Engineer: The target is a pentatricopeptide repeat-containing protein from Symbiodinium, possibly just one domain: MNELLSASVSRDGIKRALTSWGDGLLRARSAEGKKALQELAQRRPGAFCHVLDLVRAGEAPKTLPLRKKHVHTAILAFGKEQLWQQALRLFSAMPEAKLRPGVISFNATISALEKAVDF

The starting binder is a nanobody: QVKLEESGGGLVQAGGSLRLSCAASGRIFSNSIMGWFRQTPGKERELVAAIDPSGSNTHYADSVKGRFTISRDNAKSTVYLQMNSLKPEDTAVYYCAALPTLTYSAYWGPGTQVTVSS

Co-folded model of the target and the binder:
Amino acid sequence: MNELLSASVSRDGIKRALTSWGDGLLRARSAEGKKALQELAQRRPGAFCHVLDLVRAGEAPKTLPLRKKHVHTAILAFGKEQLWQQALRLFSAMPEAKLRPGVISFNATISALEKAVDF
Amino acid sequence: QVKLEESGGGLVQAGGSLRLSCAASGRIFSNSIMGWFRQTPGKERELVAAIDPSGSNTHYADSVKGRFTISRDNAKSTVYLQMNSLKPEDTAVYYCAALPTLTYSAYWGPGTQVTVSS
């Protein structure tokens, strides 16, 4: 899973890193998978967007332990970088990745917008 | 493309109420986060309240929680801000904003003045 943090920021690099684990290993080491996703979302939110894109396209491992909190972390990370458009894109992509947005999802998105929207 | 227009502002005594309305034209209202922002002279605009496209999730600034209520009527392409228990600190120009979830644009109304006298 540390391959995610060292992977290329490209979609193909992220895809290779995710598939190197395979479904069996991800199922057996779900806690490590969740931690790696959390670190990716926090440290490289642009690369994390590729994880979500792969999930939406059905190209990610079925057992990838993706959680709403990973998306929320990336949304907040974009807000800190004043990249509100990317934060809004992540929020809007949650349903297509089968992650139902809730109050925490909305609040994270609004927090990112407050910091960054230019009048 | 999108045009937003606020109404309902004015002068009110402390403890009073006002209801702001924002009518949107254009086709993107139903897929937009809608929000109310306010600005006092010399300060940046601050978020007051926001509501997601379905109306299921709302967010309020701490300073207005319990006093203000945001709602939307998607059939009328209109968002509302019910402001109760108004304080002089609520005096500001209030702006309606639309943030479409399918584009990277923000649309703003011209603003409406709310003045709360003590």
């Amino acid at each position: 899973m540390n391959e995610l943090l060292s992977a290329s920021v490209s979609r193909d690099g992220i895809k290779r890193a995710l598939t190197s684990w395979g479904d069996g290993l991800l199922r057996a080491r779900s806690a490590e998978g969740k931690k790696a996703l959390q670190e990716l979302a926090q440290r490289r939110p642009g690369a994390f967007c590729h994880v979500l894109d792969l999930v939406r396209a059905g190209e990610a491992p079925k057992t990838l332990p993706l959680r709403k909190k990973h998306v929320h972390t990336a949304i907040l990370a974009f807000g800190k970088e004043q990249l509100w458009q990317q934060a809004l894109r992540l929020f809007s992509a949650m349903p297509e990745a089968k992650l139902r947005p809730g109050v925490i999802s909305f609040n994270a998105t609004i927090s990112a917008l407050e910091k960054a929207v230019d009048f | 493309q999108v045009k937003l227009e606020e109404s309902g502002g004015g002068l009110v005594q402390a403890g009073g109420s006002l209801r702001l309305s924002c009518a949107a034209s254009g086709r993107i209202f139903s897929n937009s986060i809608m929000g109310w922002f306010r600005q006092t002279p010399g300060k940046e605009r601050e978020l007051v309240a926001a509501i997601d496209p379905s109306g299921s999730n709302t967010h309020y600034a701490d300073s207005v929680k319990g006093r203000f209520t945001i709602s939307r009527d998607n059939a009328k392409s209109t968002v509302y801000l019910q402001m109760n228990s108004l304080k002089p600190e609520d005096t500001a120009v209030y702006y309606c904003a639309a943030l479409p979830t399918l584009t990277y644009s923000a649309y703003w109304g011209p603003g409406t003045q709310v003045t709360v006298s003590s």

Where do they meet?

Analyst: On a mostly helical target surface, where hydrophobic Trp84, Leu88, Phe91, Phe106, Ile110 and Leu113 lie among polar Gln85, Arg89, Ser92 and Asn107. All structures and binding effects here are computed, not measured. Numbering runs sequentially along each chain, without an antibody scheme.

Engineer: What's the likely effect of p.Thr101Leu, in CDR3?

Analyst: Likely no real change. Thr101's backbone hydrogen-bonds to the target's Ser92. The leucine variant can't be placed reliably, so its contacts are unknown. The start remains the running best.

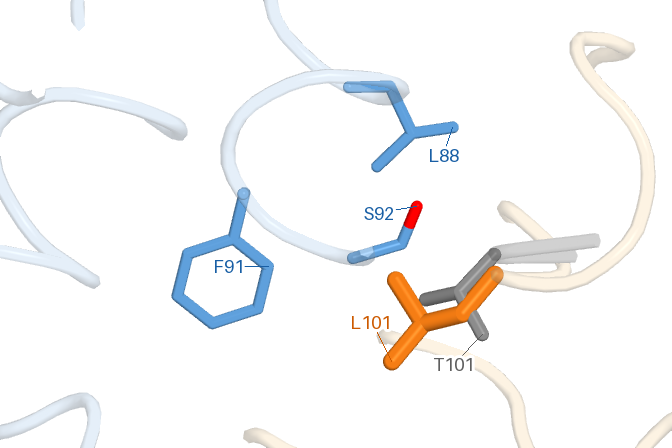
The p.Thr101Leu site, with the old side chain gray, the new one orange, and target Leu88, Phe91 and Ser92 blue. Dashes in these pictures mark polar contacts in a single prediction; only those that persist from model to model count as bonds in the text.

Engineer: If we introduced p.Tyr104Val in CDR3, should we expect improvement?

Analyst: No, expect no meaningful change. Tyr104 lies against the target's Gln85 and Arg89, hydrogen-bonding to the latter. Valine's side chain can't make that bond, but its pose is too uncertain to interpret. Tyrosine stays.

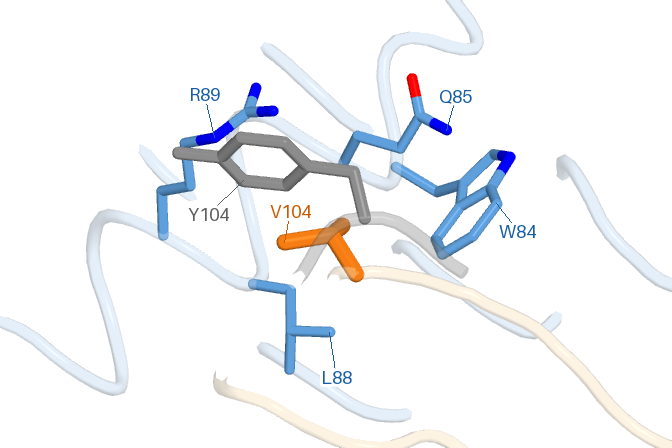
Binder p.Tyr104Val beside target Trp84, Gln85, Leu88 and Arg89.

Engineer: Does p.Leu99Phe, in CDR3, improve binding?

Analyst: Yes, in the prediction. Leu99 only grazes the target's Trp84, Leu88 and Leu113, while phenylalanine settles against Leu113 and Ala116, probably filling hydrophobic space better. The binder's Tyr104 also gains target Leu88, giving up its Gln85 packing and Arg89 hydrogen bond. This becomes the running best.

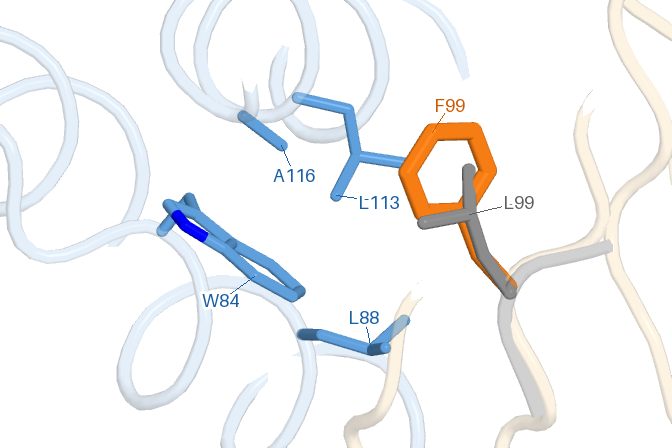
Binder p.Leu99Phe beside target Trp84, Leu88, Leu113 and Ala116.

Engineer: What's the likely effect of p.His59Met, in CDR2?

Analyst: Likely a loss in binding. His59 rests on the target's Phe106 and Ile110 and hydrogen-bonds to Asn107. Methionine touches Phe106 and Asn107 but loses the bond and Ile110. Those losses together may outweigh new contacts from binder Ile33 to target Ile110 and binder Tyr104 to target Gln85. Histidine stays.

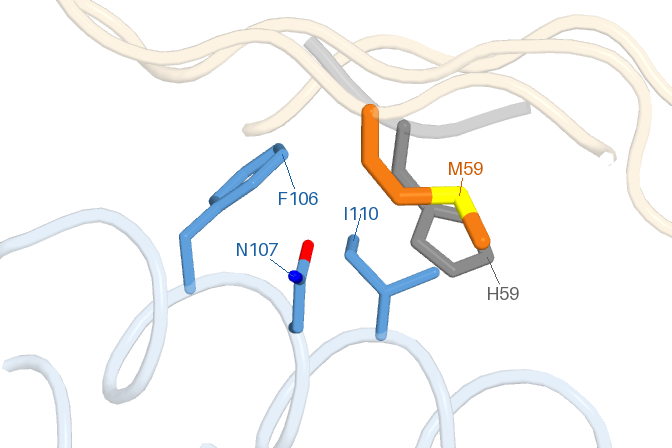
Binder p.His59Met beside target Phe106, Asn107 and Ile110.

Engineer: If we introduced p.Thr101Leu now, should we expect improvement?

Analyst: Yes, improvement expected. In place of threonine's backbone bond to the target's Ser92, leucine nestles against Leu88, Phe91 and Ser92, a largely nonpolar patch. Only the binder's Phe99 distinguishes this from the first round, so it may help seat the loop. Leu101 joins the running best.

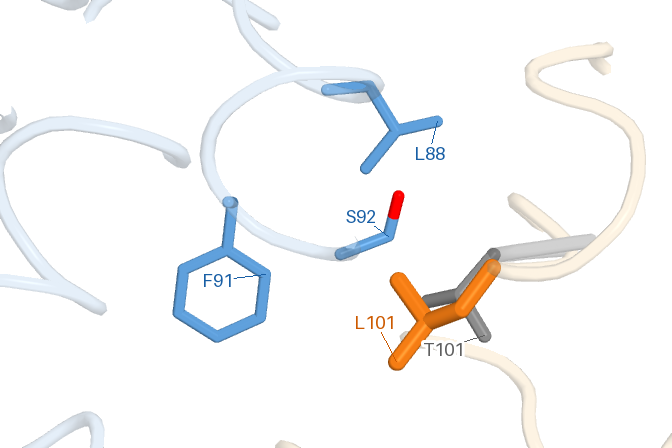
Binder p.Thr101Leu beside target Leu88, Phe91 and Ser92.

Engineer: Does p.Ile33Val, in CDR1, improve binding?

Analyst: No, predicted binding gets worse. Ile33 spans the target's Phe91, Phe106, Ile110 and Leu113. Valine, a carbon shorter, keeps only Phe106 and apparently can't reach across this cluster. Isoleucine stays.

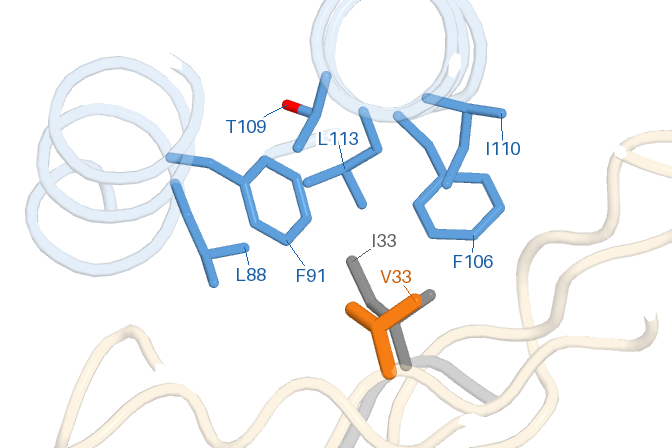
Binder p.Ile33Val beside target Leu88, Phe91, Phe106, Thr109, Ile110 and Leu113.

Engineer: What's the likely effect of p.Ala106Tyr, in CDR3?

Analyst: Likely a large loss, so alanine stays. Ala106 sits against the target's Trp84. Tyrosine keeps that contact and adds Phe119, but binder Ile33 loses target Phe91 and binder Tyr104 loses target Leu88. The bulky ring may push the binder out of position.

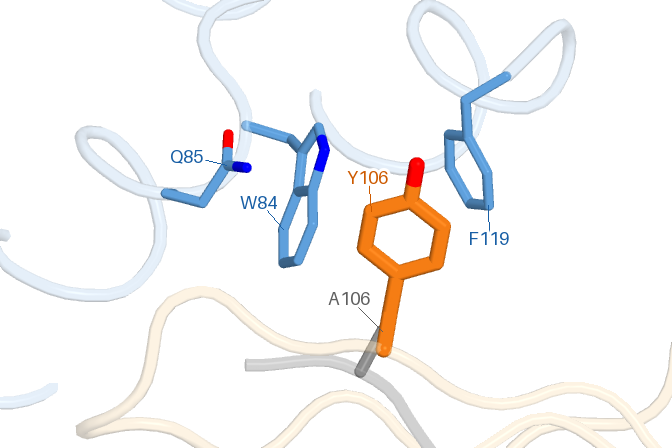
Binder p.Ala106Tyr beside target Trp84, Gln85 and Phe119.

Engineer: If we introduced p.Ala50Val in CDR2, should we expect improvement?

Analyst: No, expect a steep decline. Both side chains touch the target's Ile110, but with valine the binder's Ile33 loses target Phe91. The space may be too tight for a branched residue. Alanine stays.

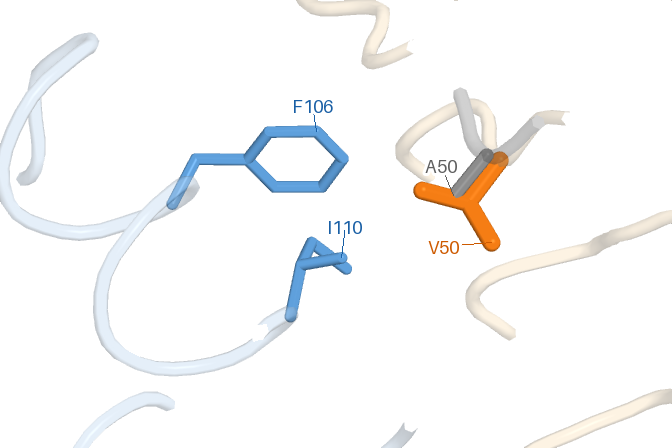
Binder p.Ala50Val beside target Phe106 and Ile110.

Engineer: Does p.Pro100Ser, in CDR3, improve binding?

Analyst: Yes, it's predicted to, and it enters the running best. Either residue just brushes the target's Leu88, though the binder's Tyr104 gains a hydrogen bond to target Ser92. Removing proline's backbone constraint may let the loop settle better.

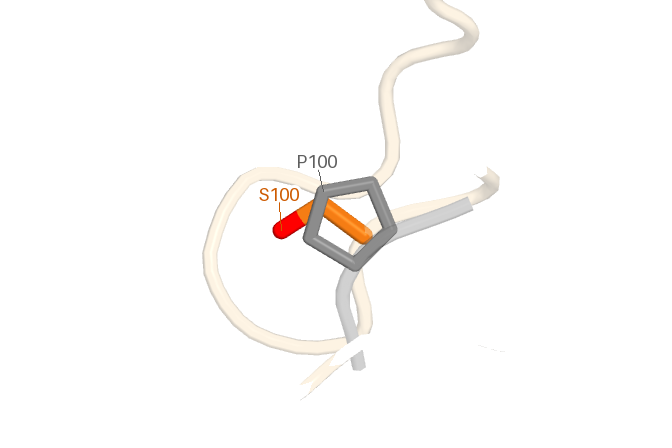
Binder p.Pro100Ser, with no target residue close enough to be drawn.

Engineer: What's the likely effect of p.Asn57Asp, in CDR2?

Analyst: Likely no real change. These similarly shaped residues both lean on the target's Phe106, and the added charge seems to matter little. Asparagine stays.

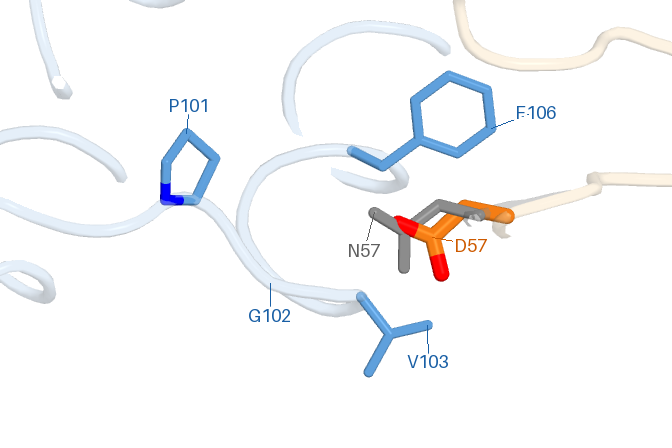
Binder p.Asn57Asp beside target Pro101, Gly102, Val103 and Phe106.

Engineer: If we introduced p.Tyr104Phe, should we expect improvement?

Analyst: No, expect much the same binding, so tyrosine stays. Phenylalanine keeps the backbone bond to the target's Gln85 and the packing on Leu88 and Arg89, while touching Ser92 without a hydrogen bond. That bond thus looks dispensable, and may not explain the gain from the binder's Ser100.

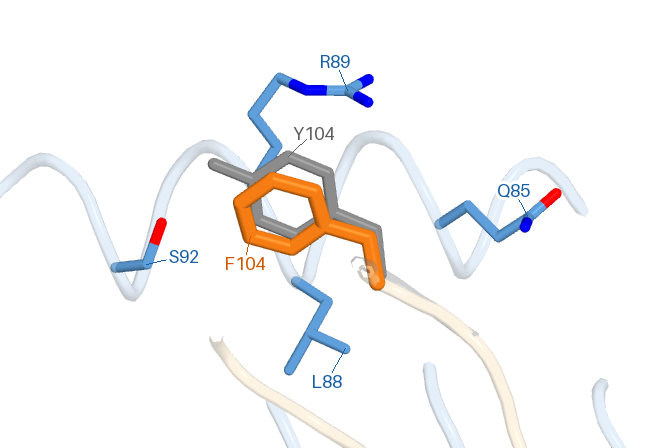
Binder p.Tyr104Phe beside target Gln85, Leu88, Arg89 and Ser92.

Engineer: Does p.Phe99Glu improve binding?

Analyst: No, predicted binding is far worse. Phe99 covers the target's Leu113 and Ala116, whereas glutamate yields no dependable pose. Burying a charge against that nonpolar surface is probably costly. Phenylalanine stays.

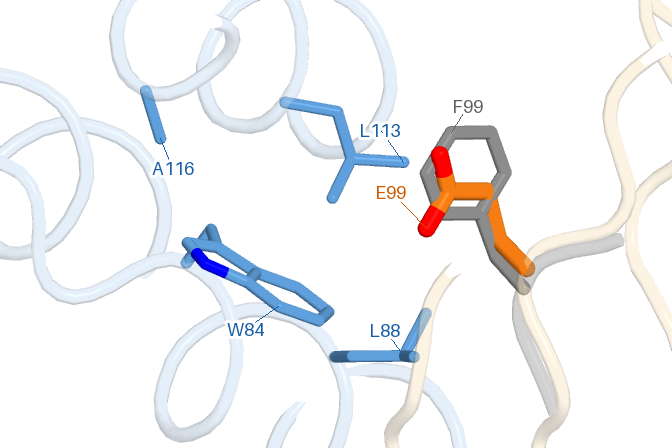
Binder p.Phe99Glu beside target Trp84, Leu88, Leu113 and Ala116.

Engineer: What's the likely effect of p.Phe99Ile?

Analyst: Likely no real change. Isoleucine keeps the target's Leu113 and trades Ala116 for Leu88. The binder's Trp108 gains a hydrogen bond to target Asp118's backbone, while binder Ile33 and Ala106 lose target Phe91 and Trp84, respectively. A well-fitting hydrophobic residue seems sufficient, aromatic or not. The running best is unchanged.

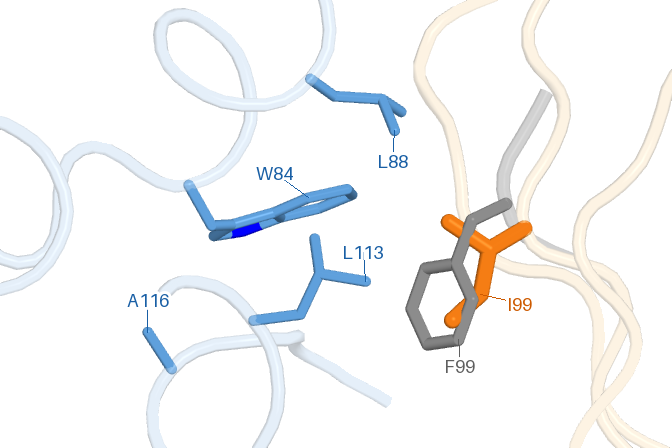
Binder p.Phe99Ile beside target Trp84, Leu88, Leu113 and Ala116.

Engineer: If we introduced p.Leu102Ser in CDR3, should we expect improvement?

Analyst: No, expect no meaningful change. Neither residue makes lasting contact with the target, which probably explains the tolerance. Leucine stays.

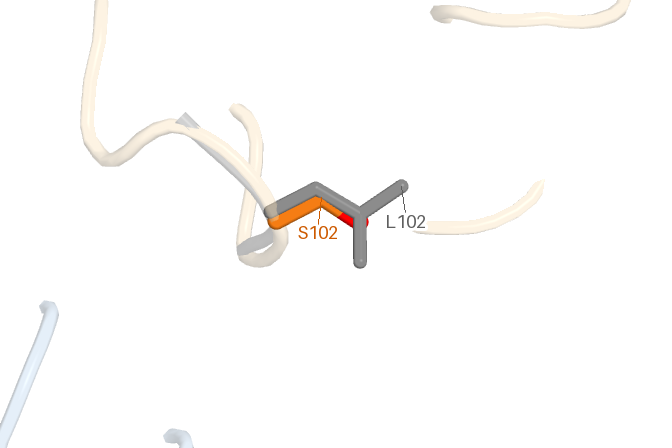
Binder p.Leu102Ser, with no target residue near enough to be drawn.

Engineer: Does p.His59Phe improve binding?

Analyst: No, it's predicted to be roughly neutral. Phenylalanine keeps the target's Ile110 but loses Phe106 and the Asn107 hydrogen bond. Losing that bond therefore seems insufficient to explain methionine's decline; a ring against Ile110 may matter more. Histidine stays.

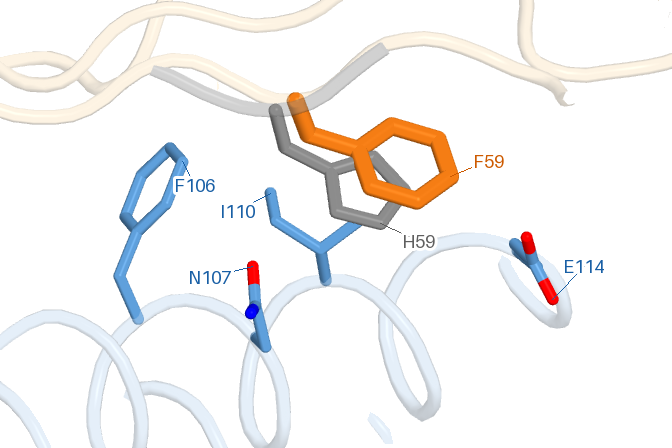
Binder p.His59Phe beside target Phe106, Asn107, Ile110 and Glu114.

Engineer: What's the likely effect of p.Leu101Arg?

Analyst: Likely a large loss. Leucine fits against the target's Leu88, Phe91 and Ser92, while the arginine variant has no trustworthy pose. A long, charged side chain presumably suits this patch poorly, especially with target Arg89 nearby. Leucine stays.

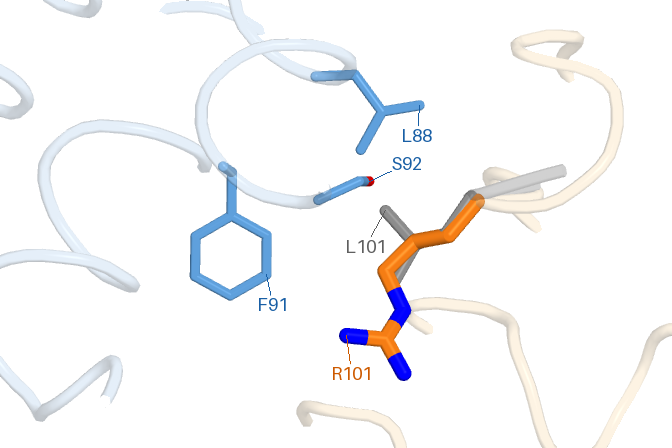
Binder p.Leu101Arg beside target Leu88, Phe91 and Ser92.

Engineer: If we introduced p.Ile33Thr, should we expect improvement?

Analyst: No, expect a sharp decline. Threonine keeps the target's Phe106 but loses Phe91 and Leu113. Although binder Phe99 gains target Trp84, binder Leu101 loses target Phe91 and Ser92, and binder Tyr104 loses target Leu88. Threonine is short like valine but also polar, which may explain the larger loss. Isoleucine stays.

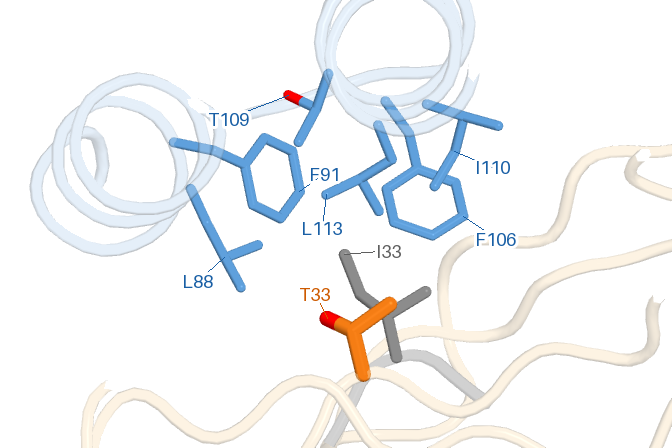
Binder p.Ile33Thr beside target Leu88, Phe91, Phe106, Thr109, Ile110 and Leu113.

Engineer: Does p.Ala106Phe improve binding?

Analyst: No, predicted binding worsens, so alanine stays. Both residues touch the target's Trp84, and the contacts don't explain the decline. Tyrosine also lost ground here, which points to bulk.

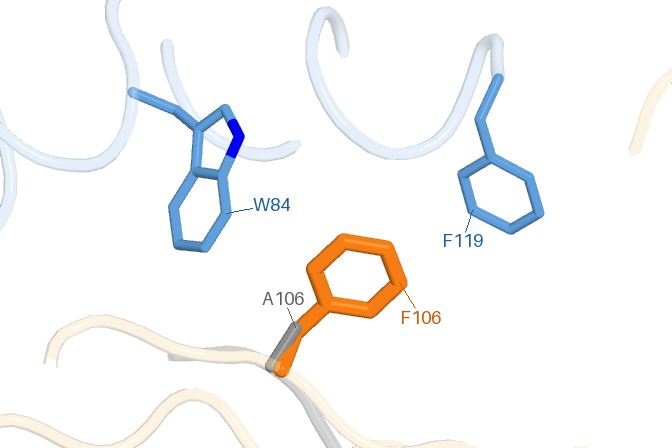
Binder p.Ala106Phe beside target Trp84 and Phe119.

Engineer: Which design is best overall?

Analyst: The one carrying p.Leu99Phe, p.Pro100Ser and p.Thr101Leu. It has a confidently modelled interface and is predicted to bind far better than the start: QVKLEESGGGLVQAGGSLRLSCAASGRIFSNSIMGWFRQTPGKERELVAAIDPSGSNTHYADSVKGRFTISRDNAKSTVYLQMNSLKPEDTAVYYCAAFSLLTYSAYWGPGTQVTVSS

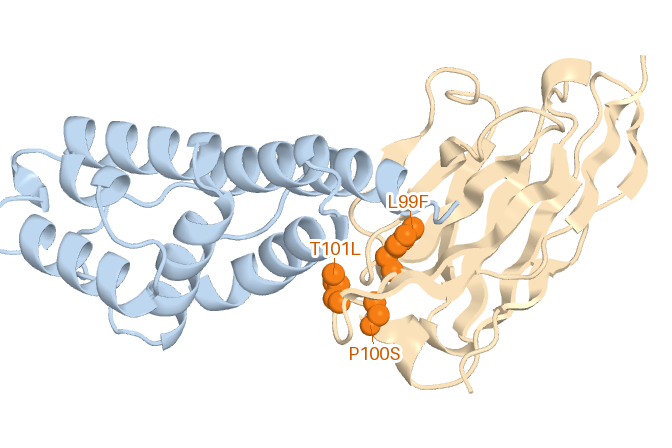
The final complex, with the target pale blue, the binder pale orange and side chains that differ from the start as orange spheres.

Engineer: What does this target want from a binder?

Analyst: The predictions favor closely fitted hydrophobic side chains: binder Ile33 across target Phe91, Phe106 and Leu113, phenylalanine or isoleucine at binder position 99 against target Leu113, and binder Leu101 on target Leu88 and Phe91. They prefer serine to proline at binder position 100, and histidine or phenylalanine to methionine at 59, beside target Ile110. Either tyrosine or phenylalanine serves at binder position 104, against target Leu88 and Arg89, and positions 57 and 102 tolerate the changes tried.

They disfavor charge at binder positions 99 and 101, shorter or polar residues at 33, and added bulk at 50 and 106, where alanine fares best.